# Antibody Fv design against the bacterial ribosomal silencing factor RsfS

Target, RsfS: MLSAARIAAEAALAKKAEDVVILDVRGLTSYADYFVLATGTSDRQVMAIADSIQEEMRKAGHRELGIEGYELGEWVLLDFGDVVAHVFDEETRRLYDIEGLWAEAPRISME

Starting Fv, numbered sequentially along each chain: VH: QVQLVQSGAEVKKPGASVKVSCKASGYTSIVPLFHWVRQAPGQGLEYMGWINSNNGDTNYAQKFQGRVTMTRDTSISTVYMEVRRLRSDDTAVYYCATLGPISHVWGQGTLVTVSS VL: DIVMTQSPSSLSASVGDRVTITCRASQNISIRLHWYQHEPGKAPKLLIYAASNLAGGVTSRFSGSGSGTDFTLTISTLQPEDFATYYCLQSHSQLRTFGGGTKVDIK

Predicted structure:
Amino acid sequence: MLSAARIAAEAALAKKAEDVVILDVRGLTSYADYFVLATGTSDRQVMAIADSIQEEMRKAGHRELGIEGYELGEWVLLDFGDVVAHVFDEETRRLYDIEGLWAEAPRISME
Amino acid sequence: QVQLVQSGAEVKKPGASVKVSCKASGYTSIVPLFHWVRQAPGQGLEYMGWINSNNGDTNYAQKFQGRVTMTRDTSISTVYMEVRRLRSDDTAVYYCATLGPISHVWGQGTLVTVSS
Amino acid sequence: DIVMTQSPSSLSASVGDRVTITCRASQNISIRLHWYQHEPGKAPKLLIYAASNLAGGVTSRFSGSGSGTDFTLTISTLQPEDFATYYCLQSHSQLRTFGGGTKVDIK
């Protein structure tokens, strides 16, 4: 599932997403293996990043189980099962601080 | 999905305090802001503020600043809302809720009655 | 605070009627407006999110429209279970605000 998380992260980078992070949450929760976090600078870019992730994950055979928040372009949650992608605008990412709850999760390098 | 279960009804005297709990279950790792809303008898819904369960940050509506404290216990996926120096006009049903952007779930409500 | 002005405050209607409820925001809130149904003794129930999107499990008798400052909730054919109080909620600001509510009573 790490390869799927990297596909999602690369799809976000292809749309110029900022602060792209993969969190390894295995052993910390049963709901997913990896969280992929990304930031867009506008509601339109947030939606474009989410679209890119959906398309590239679908091409790689990773079926979307659910999408939430797309219409507002503030926080889009893309559920692929073992990988969950979160696309935020900048203000919403700071406000919600999802990384604070998972401060102990290893961050996986995009290099 | 997130499910919110609140503590039971309370009867208090003026001047006391009350602390209502809201336990989250289901997808709790992705629901960071828990909002508190109340409804006094014959009144509309009144927004009180929120707590971020991820880091403990709070933001209170101006009317409630100074009398309300929200806290969390991440080990049991629970947030708390405390009202101090209770008055009879604090009698209300108190709700916890996730009021967007990705979830719109409400607890069942907790009746707090303040009477002498 | 963003003030949400909801009208009417109450109305009487018969089963089968078309009901329209409006909500006006004191500033532009884009589509960050949500509609709730509330019956005493129960938790509020989401009907419409982001101005016009029907919430899961909600009957298509309910619809929402608008953007910016003016928003409308419509019940196309009122049913007995629709006699409740309806609230709009803005999510544009971190601190939410509700409209004053619209009580829909049986005629």

All structures and outcomes here were computed, and no affinity was measured.

## Aspartate in place of L:Arg32

L:Arg32, in CDR-L1, formed a salt bridge with the target's Glu74 (binder residues carry H: or L:, and target residues have no prefix). What aspartate did to predicted binding, relative to the starting design, was reduce it sharply. No reliable pose emerged, probably because an attractive charge pair had become a repulsive one.

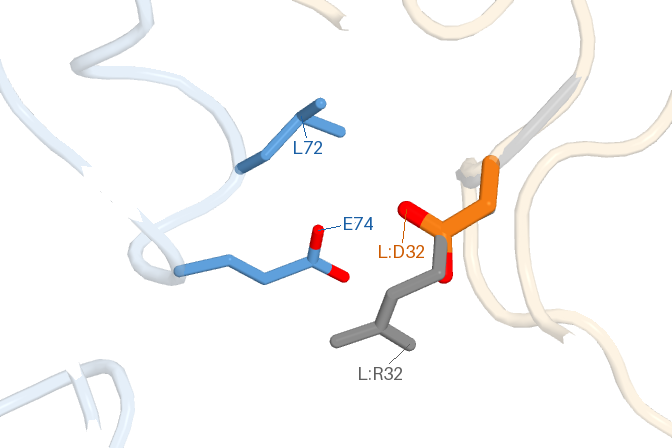
Aspartate in place of L:Arg32, laid onto the earlier pose near Leu72 and Glu74, with the old side chain gray, the new one orange and target residues blue. Here and below, any dashes link polar atoms that lie close in one sampled model; only those that persist from model to model count as bonds in the text.

## Lysine in place of H:Pro101, valine in place of L:Gln94

H:Pro101, in CDR-H3, lay against Trp75 and Tyr96, while L:Gln94, in CDR-L3, touched Leu95. The swaps rendered the modelled binder far less sticky, and it could not be placed with confidence. A charge may have suited that aromatic patch poorly, but neither swap was tested alone.

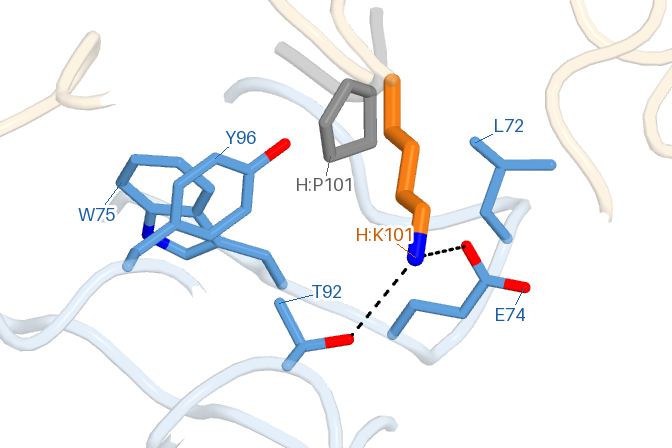
Lysine in place of H:Pro101, near Glu74, Trp75 and Tyr96.

## Lysine in place of L:Arg32, serine in place of L:Asn53

L:Arg32 paired with Glu74, and L:Asn53, in CDR-L2, rested on Glu71. Against the starting design, this candidate won on predicted binding and became the incumbent. Lysine kept the salt bridge and serine still met Glu71, while H:Asn55 lost its hydrogen bond to Asp97. These contacts did not explain the gain, and the credit belonged to the pair.

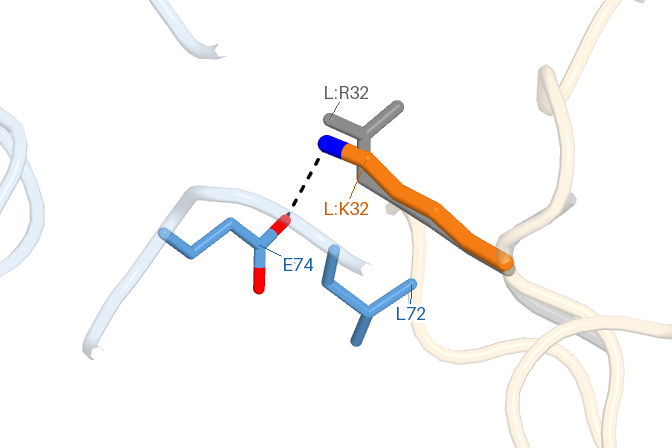
Lysine in place of L:Arg32, beside Leu72 and Glu74.

## Threonine in place of H:Ile30

H:Ile30, in CDR-H1, sat against the strand residues Leu77 and His86. What threonine produced was weaker predicted binding. It only grazed Trp75 and Leu77, although H:Asn55 regained its bond to Asp97. The smaller, more polar side chain probably covered this largely hydrophobic surface less well.

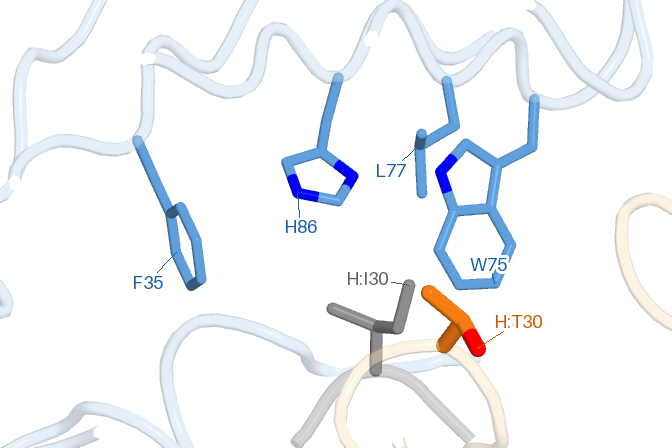
Threonine in place of H:Ile30, near Trp75, Leu77 and His86.

## Lysine in place of L:Arg96

L:Arg96, in CDR-L3, only brushed the target's Tyr96. The computed effect of lysine was to reduce binding. It made no lasting contact, and the heavy chain lost H:Ile30's contact with Leu77 and the hydrogen bonds from H:Gly26 to Tyr31 and H:Asn54 to Tyr96. That suggested an indirect shift in how the Fv sat.

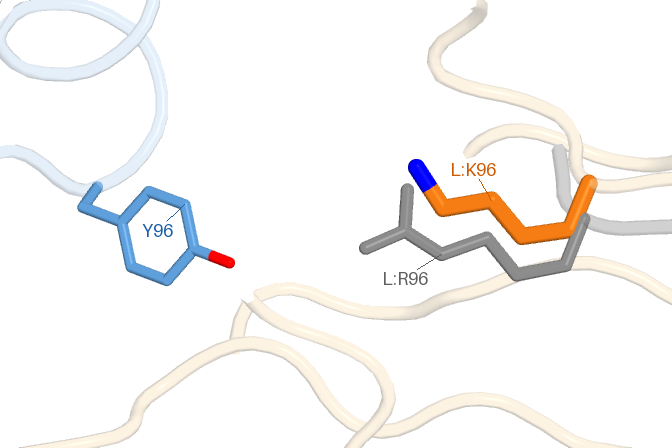
Lysine in place of L:Arg96, near the target's Tyr96.

## Leucine in place of H:Pro32, serine in place of H:Gly100, lysine in place of L:Arg96

H:Pro32, in CDR-H1, contacted Trp75 and Tyr96. H:Gly100, in CDR-H3, and L:Arg96 each skimmed Tyr96. Together the swaps made the modelled binder stickier, and all three entered the incumbent.

Serine settled against Tyr96, but neither leucine nor lysine held a steady contact, and the heavy-chain losses seen with lysine alone recurred. Since lysine alone had hurt, the gain presumably depended on one or both heavy-chain swaps, perhaps through serine's closer fit.

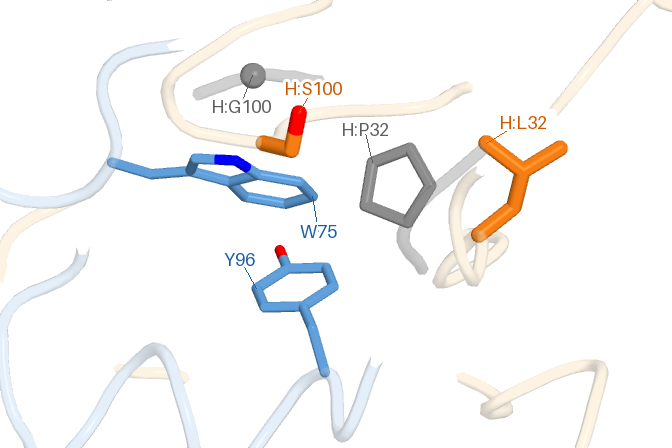
Leucine in place of H:Pro32 and serine in place of H:Gly100, with Trp75 and Tyr96.

## Tyrosine in place of L:His34, lysine in place of L:Ala50, arginine in place of L:Ser53

L:His34, in CDR-L1, grazed Leu72. In CDR-L2, L:Ala50 lay against Leu72 and L:Ser53 against Glu71. This candidate lost heavily to the incumbent on predicted binding and gave no dependable pose. Each swap added bulk, so crowding at this helix may have outweighed any attraction to Glu71.

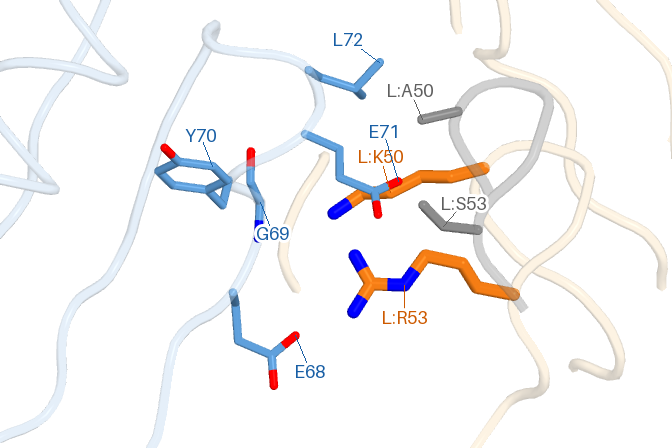
Lysine in place of L:Ala50 and arginine in place of L:Ser53, near Glu68, Glu71 and Leu72.

## Glycine in place of H:Asn54, phenylalanine in place of L:Tyr49

H:Asn54, in CDR-H2, touched Leu101, and the framework residue L:Tyr49 covered Gly69, Glu71 and Leu72. The swaps left predicted binding essentially unaltered and were not kept. Phenylalanine held the same contacts, suggesting that the ring mattered more than the hydroxyl. Glycine let go of Leu101, while H:Gly26 and H:Asn52 gained backbone hydrogen bonds with Tyr31 and Tyr96, respectively.

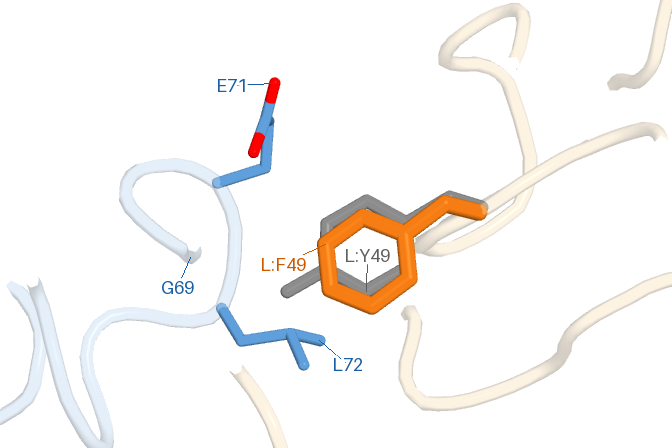
Phenylalanine in place of L:Tyr49, with Gly69, Glu71 and Leu72.

## Histidine in place of H:Val31, histidine in place of L:Lys32

H:Val31, in CDR-H1, had no regular partner, whereas L:Lys32 held the salt bridge to Glu74. What this candidate did to predicted binding was cut it severely. H:His31 found no partner either. L:His32 touched Leu72 and hydrogen-bonded to Glu74, but the salt bridge was gone, and L:Tyr49 slipped off Gly69 and Leu72. Histidine is mostly neutral, so lost charge was a plausible cause, though not an isolated one.

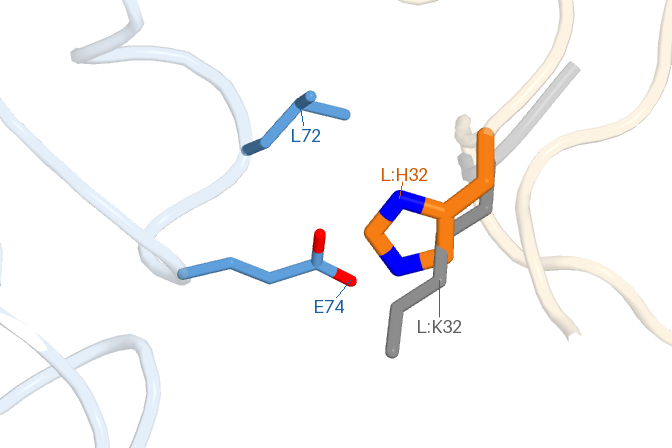
Histidine in place of L:Lys32, beside Leu72 and Glu74.

## Isoleucine in place of H:Pro101

H:Pro101 nestled among Glu74, Trp75 and Tyr96. Isoleucine rendered the modelled binder much less sticky, with no trustworthy pose. Hydrophobicity was apparently not enough: proline's compact ring, or its restraint on the loop backbone, probably mattered.

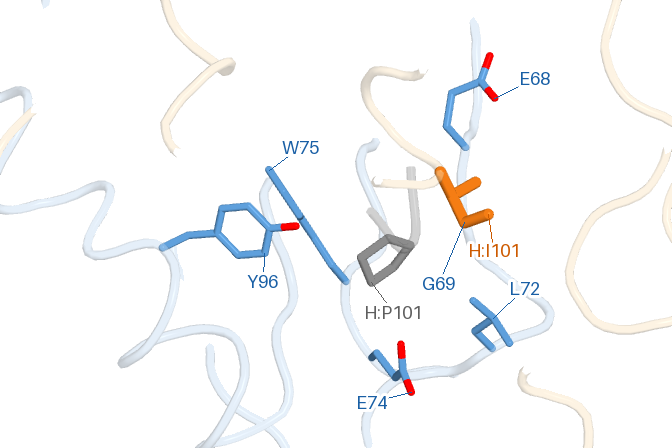
Isoleucine in place of H:Pro101, near Glu74, Trp75 and Tyr96.

## Methionine in place of H:Ile102

H:Ile102, in CDR-H3, lay across the strand residues Glu68, Trp75 and Leu77. Against the incumbent, methionine lost badly on predicted binding. It reached the same residues, but the surroundings rearranged: among other shifts, H:Pro101 left Tyr96 for Gly69, and L:Ser53 left Glu71. Isoleucine's stiffer, branched shape may have seated the loop better.

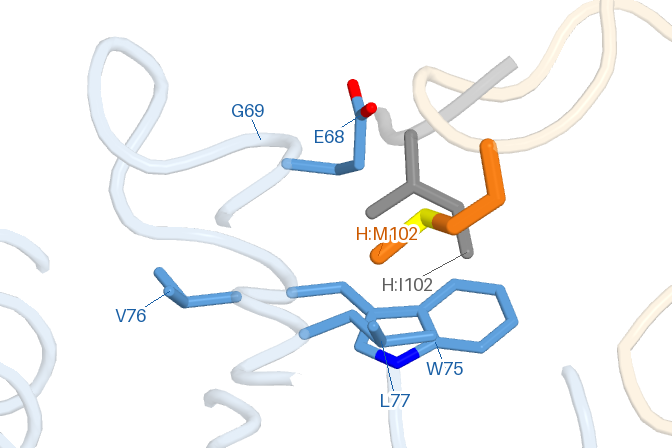
Methionine in place of H:Ile102, with Glu68, Trp75 and Leu77.

## Phenylalanine in place of H:Tyr27, glutamine in place of H:Asn54, glutamate in place of H:Ile102

H:Tyr27, in CDR-H1, leaned on Tyr31, H:Asn54 on Leu101, and H:Ile102 on Glu68, Trp75 and Leu77. The swaps produced far weaker predicted binding and no credible pose. Glutamate was the likeliest suspect, since it would bring negative charge to a hydrophobic patch beside Glu68, but the others could have contributed.

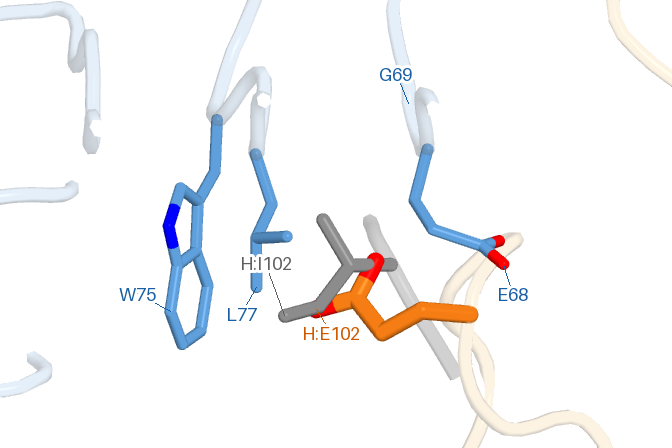
Glutamate in place of H:Ile102, near Glu68, Trp75 and Leu77.

## Tryptophan in place of H:Ile30, isoleucine in place of H:Val31

H:Ile30 now rested on Trp75, and H:Val31 still had no steady partner. The computed effect of these swaps was to reduce binding. Tryptophan spread over Tyr31, Phe35, Trp75, Leu77, Val84 and His86, while H:Ile31 stayed unengaged. The broader contact did not explain the loss, though the large ring may have fitted awkwardly.

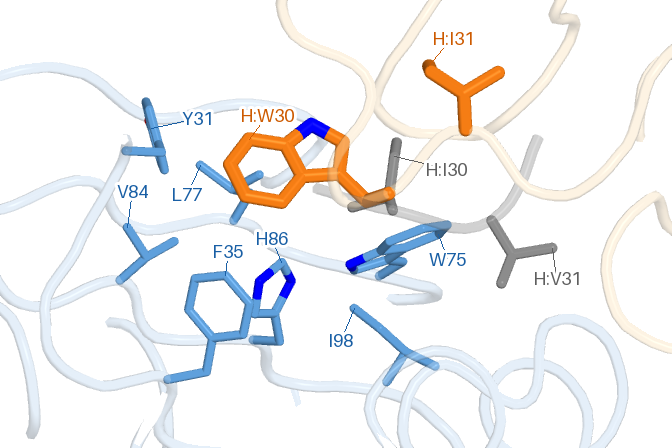
Tryptophan in place of H:Ile30 and isoleucine in place of H:Val31, near Phe35, Trp75, Leu77 and His86.

## Histidine in place of H:Asn52

H:Asn52, in CDR-H2, hydrogen-bonded to the backbone of Leu95. Histidine rendered the modelled binder stickier and joined the incumbent. It bonded to the backbone of Tyr96 and also lay against that residue, while H:Asn54 gained a bond to the backbone of the target's Gly100. A ring able both to hydrogen-bond and to pack probably suited this helix end.

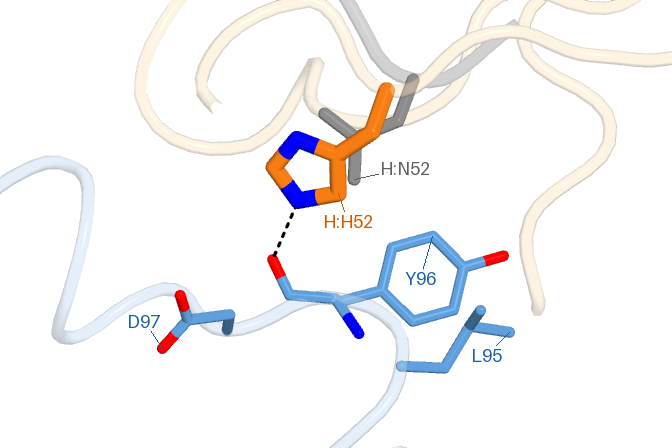
Histidine in place of H:Asn52, with Leu95, Tyr96 and Asp97.

## Alanine in place of H:Thr28

H:Thr28, in CDR-H1, made only glancing contact with Leu101. Alanine roughly tied with the incumbent on predicted binding and was not adopted. It had no steady partner, and H:Tyr27 gained a backbone hydrogen bond with Tyr31. The threonine had probably contributed little.

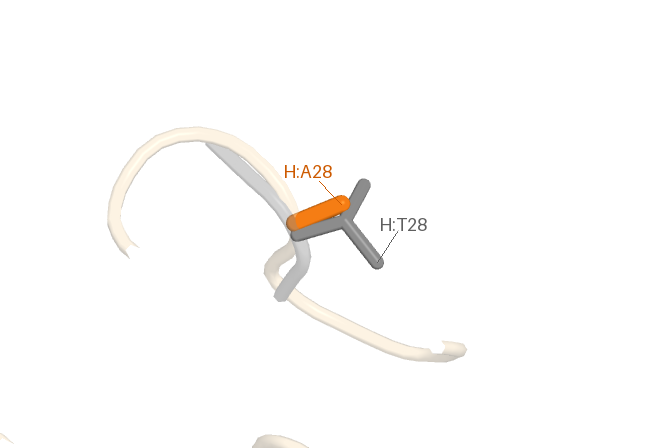
Alanine in place of H:Thr28, with no target residue close enough to be drawn.

## Phenylalanine in place of H:Ser29, proline in place of H:Leu32, isoleucine in place of H:Phe34

In CDR-H1, H:Ser29 touched Phe35 and Trp102, H:Leu32 had by now settled on Tyr96 and Leu101, and H:Phe34 made no regular contact. The swaps left predicted binding about the same, so the incumbent stayed.

H:Phe29 met Leu77 and Trp102, H:Pro32 met Tyr96 and Ile98, and H:Ile34 stayed off the target. H:Val31 reached Trp75, but H:Asn54 lost its bond to Gly100. Gains and losses may have cancelled.

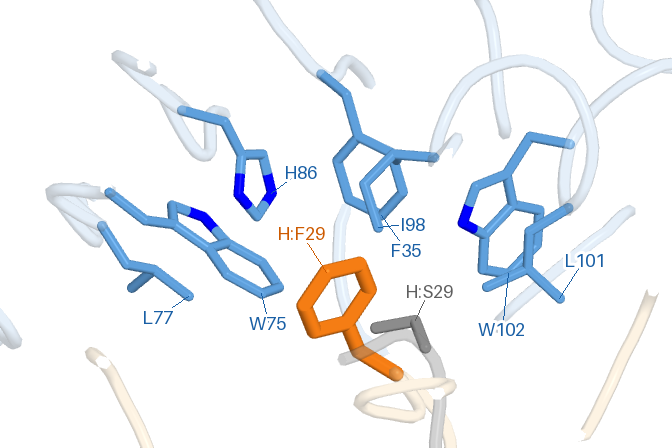
Phenylalanine in place of H:Ser29, near Phe35, Leu77 and Trp102.

## Phenylalanine in place of H:Pro101

H:Pro101 still sat among Glu74, Trp75 and Tyr96. What phenylalanine did to predicted binding was reduce it steeply. The ring contacted Leu72 and Glu74, leaving both aromatic partners behind. H:Ser100 also lost Tyr96, and H:Asn54 lost its bond to Gly100. As with the earlier replacements here, a larger residue probably could not reproduce proline's fit.

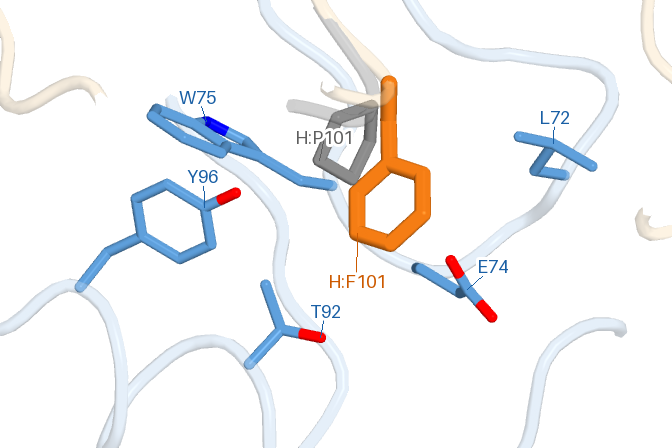
Phenylalanine in place of H:Pro101, near Leu72, Glu74, Trp75 and Tyr96.

## The final design and what RsfS asked of it

The best design carried H:Leu32, H:His52, H:Ser100, L:Lys32, L:Ser53 and L:Lys96. Its interface was modelled with confidence, and its predicted binding was far better than the starting design's.

Final Fv: VH: QVQLVQSGAEVKKPGASVKVSCKASGYTSIVLLFHWVRQAPGQGLEYMGWIHSNNGDTNYAQKFQGRVTMTRDTSISTVYMEVRRLRSDDTAVYYCATLSPISHVWGQGTLVTVSS VL: DIVMTQSPSSLSASVGDRVTITCRASQNISIKLHWYQHEPGKAPKLLIYAASSLAGGVTSRFSGSGSGTDFTLTISTLQPEDFATYYCLQSHSQLKTFGGGTKVDIK

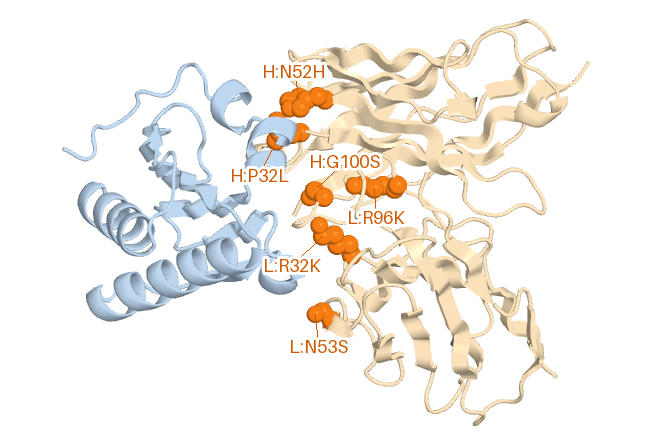
The final complex, with the target pale blue, the binder pale orange and side chains that differ from the start as orange spheres.

The predictions favored close-fitting hydrophobic side chains around Trp75, Leu77 and Tyr96: proline at H:101 and isoleucine at H:102 and H:30. They also favored a positive charge at L:32 facing Glu74, and histidine at H:52 against Tyr96 and its backbone. Serine at H:100 met Tyr96 too, though its benefit was never isolated.

Around that core, H:Leu33, H:Trp50 and L:Gln94 covered Leu95, and H:Tyr27 met Tyr31. The helix bearing Glu71 and Leu72 appeared to suit an aromatic ring at L:49 and small residues at L:50 and L:53. H:28 tolerated alanine without predicted gain.

The predictions argued against replacing H:Pro101, removing or reversing the charge facing Glu74, and crowding Leu72. Neither a merely similar hydrophobe at H:102 nor a bulkier candidate at H:30 helped, so shape appeared to matter more than how much of the target a side chain touched.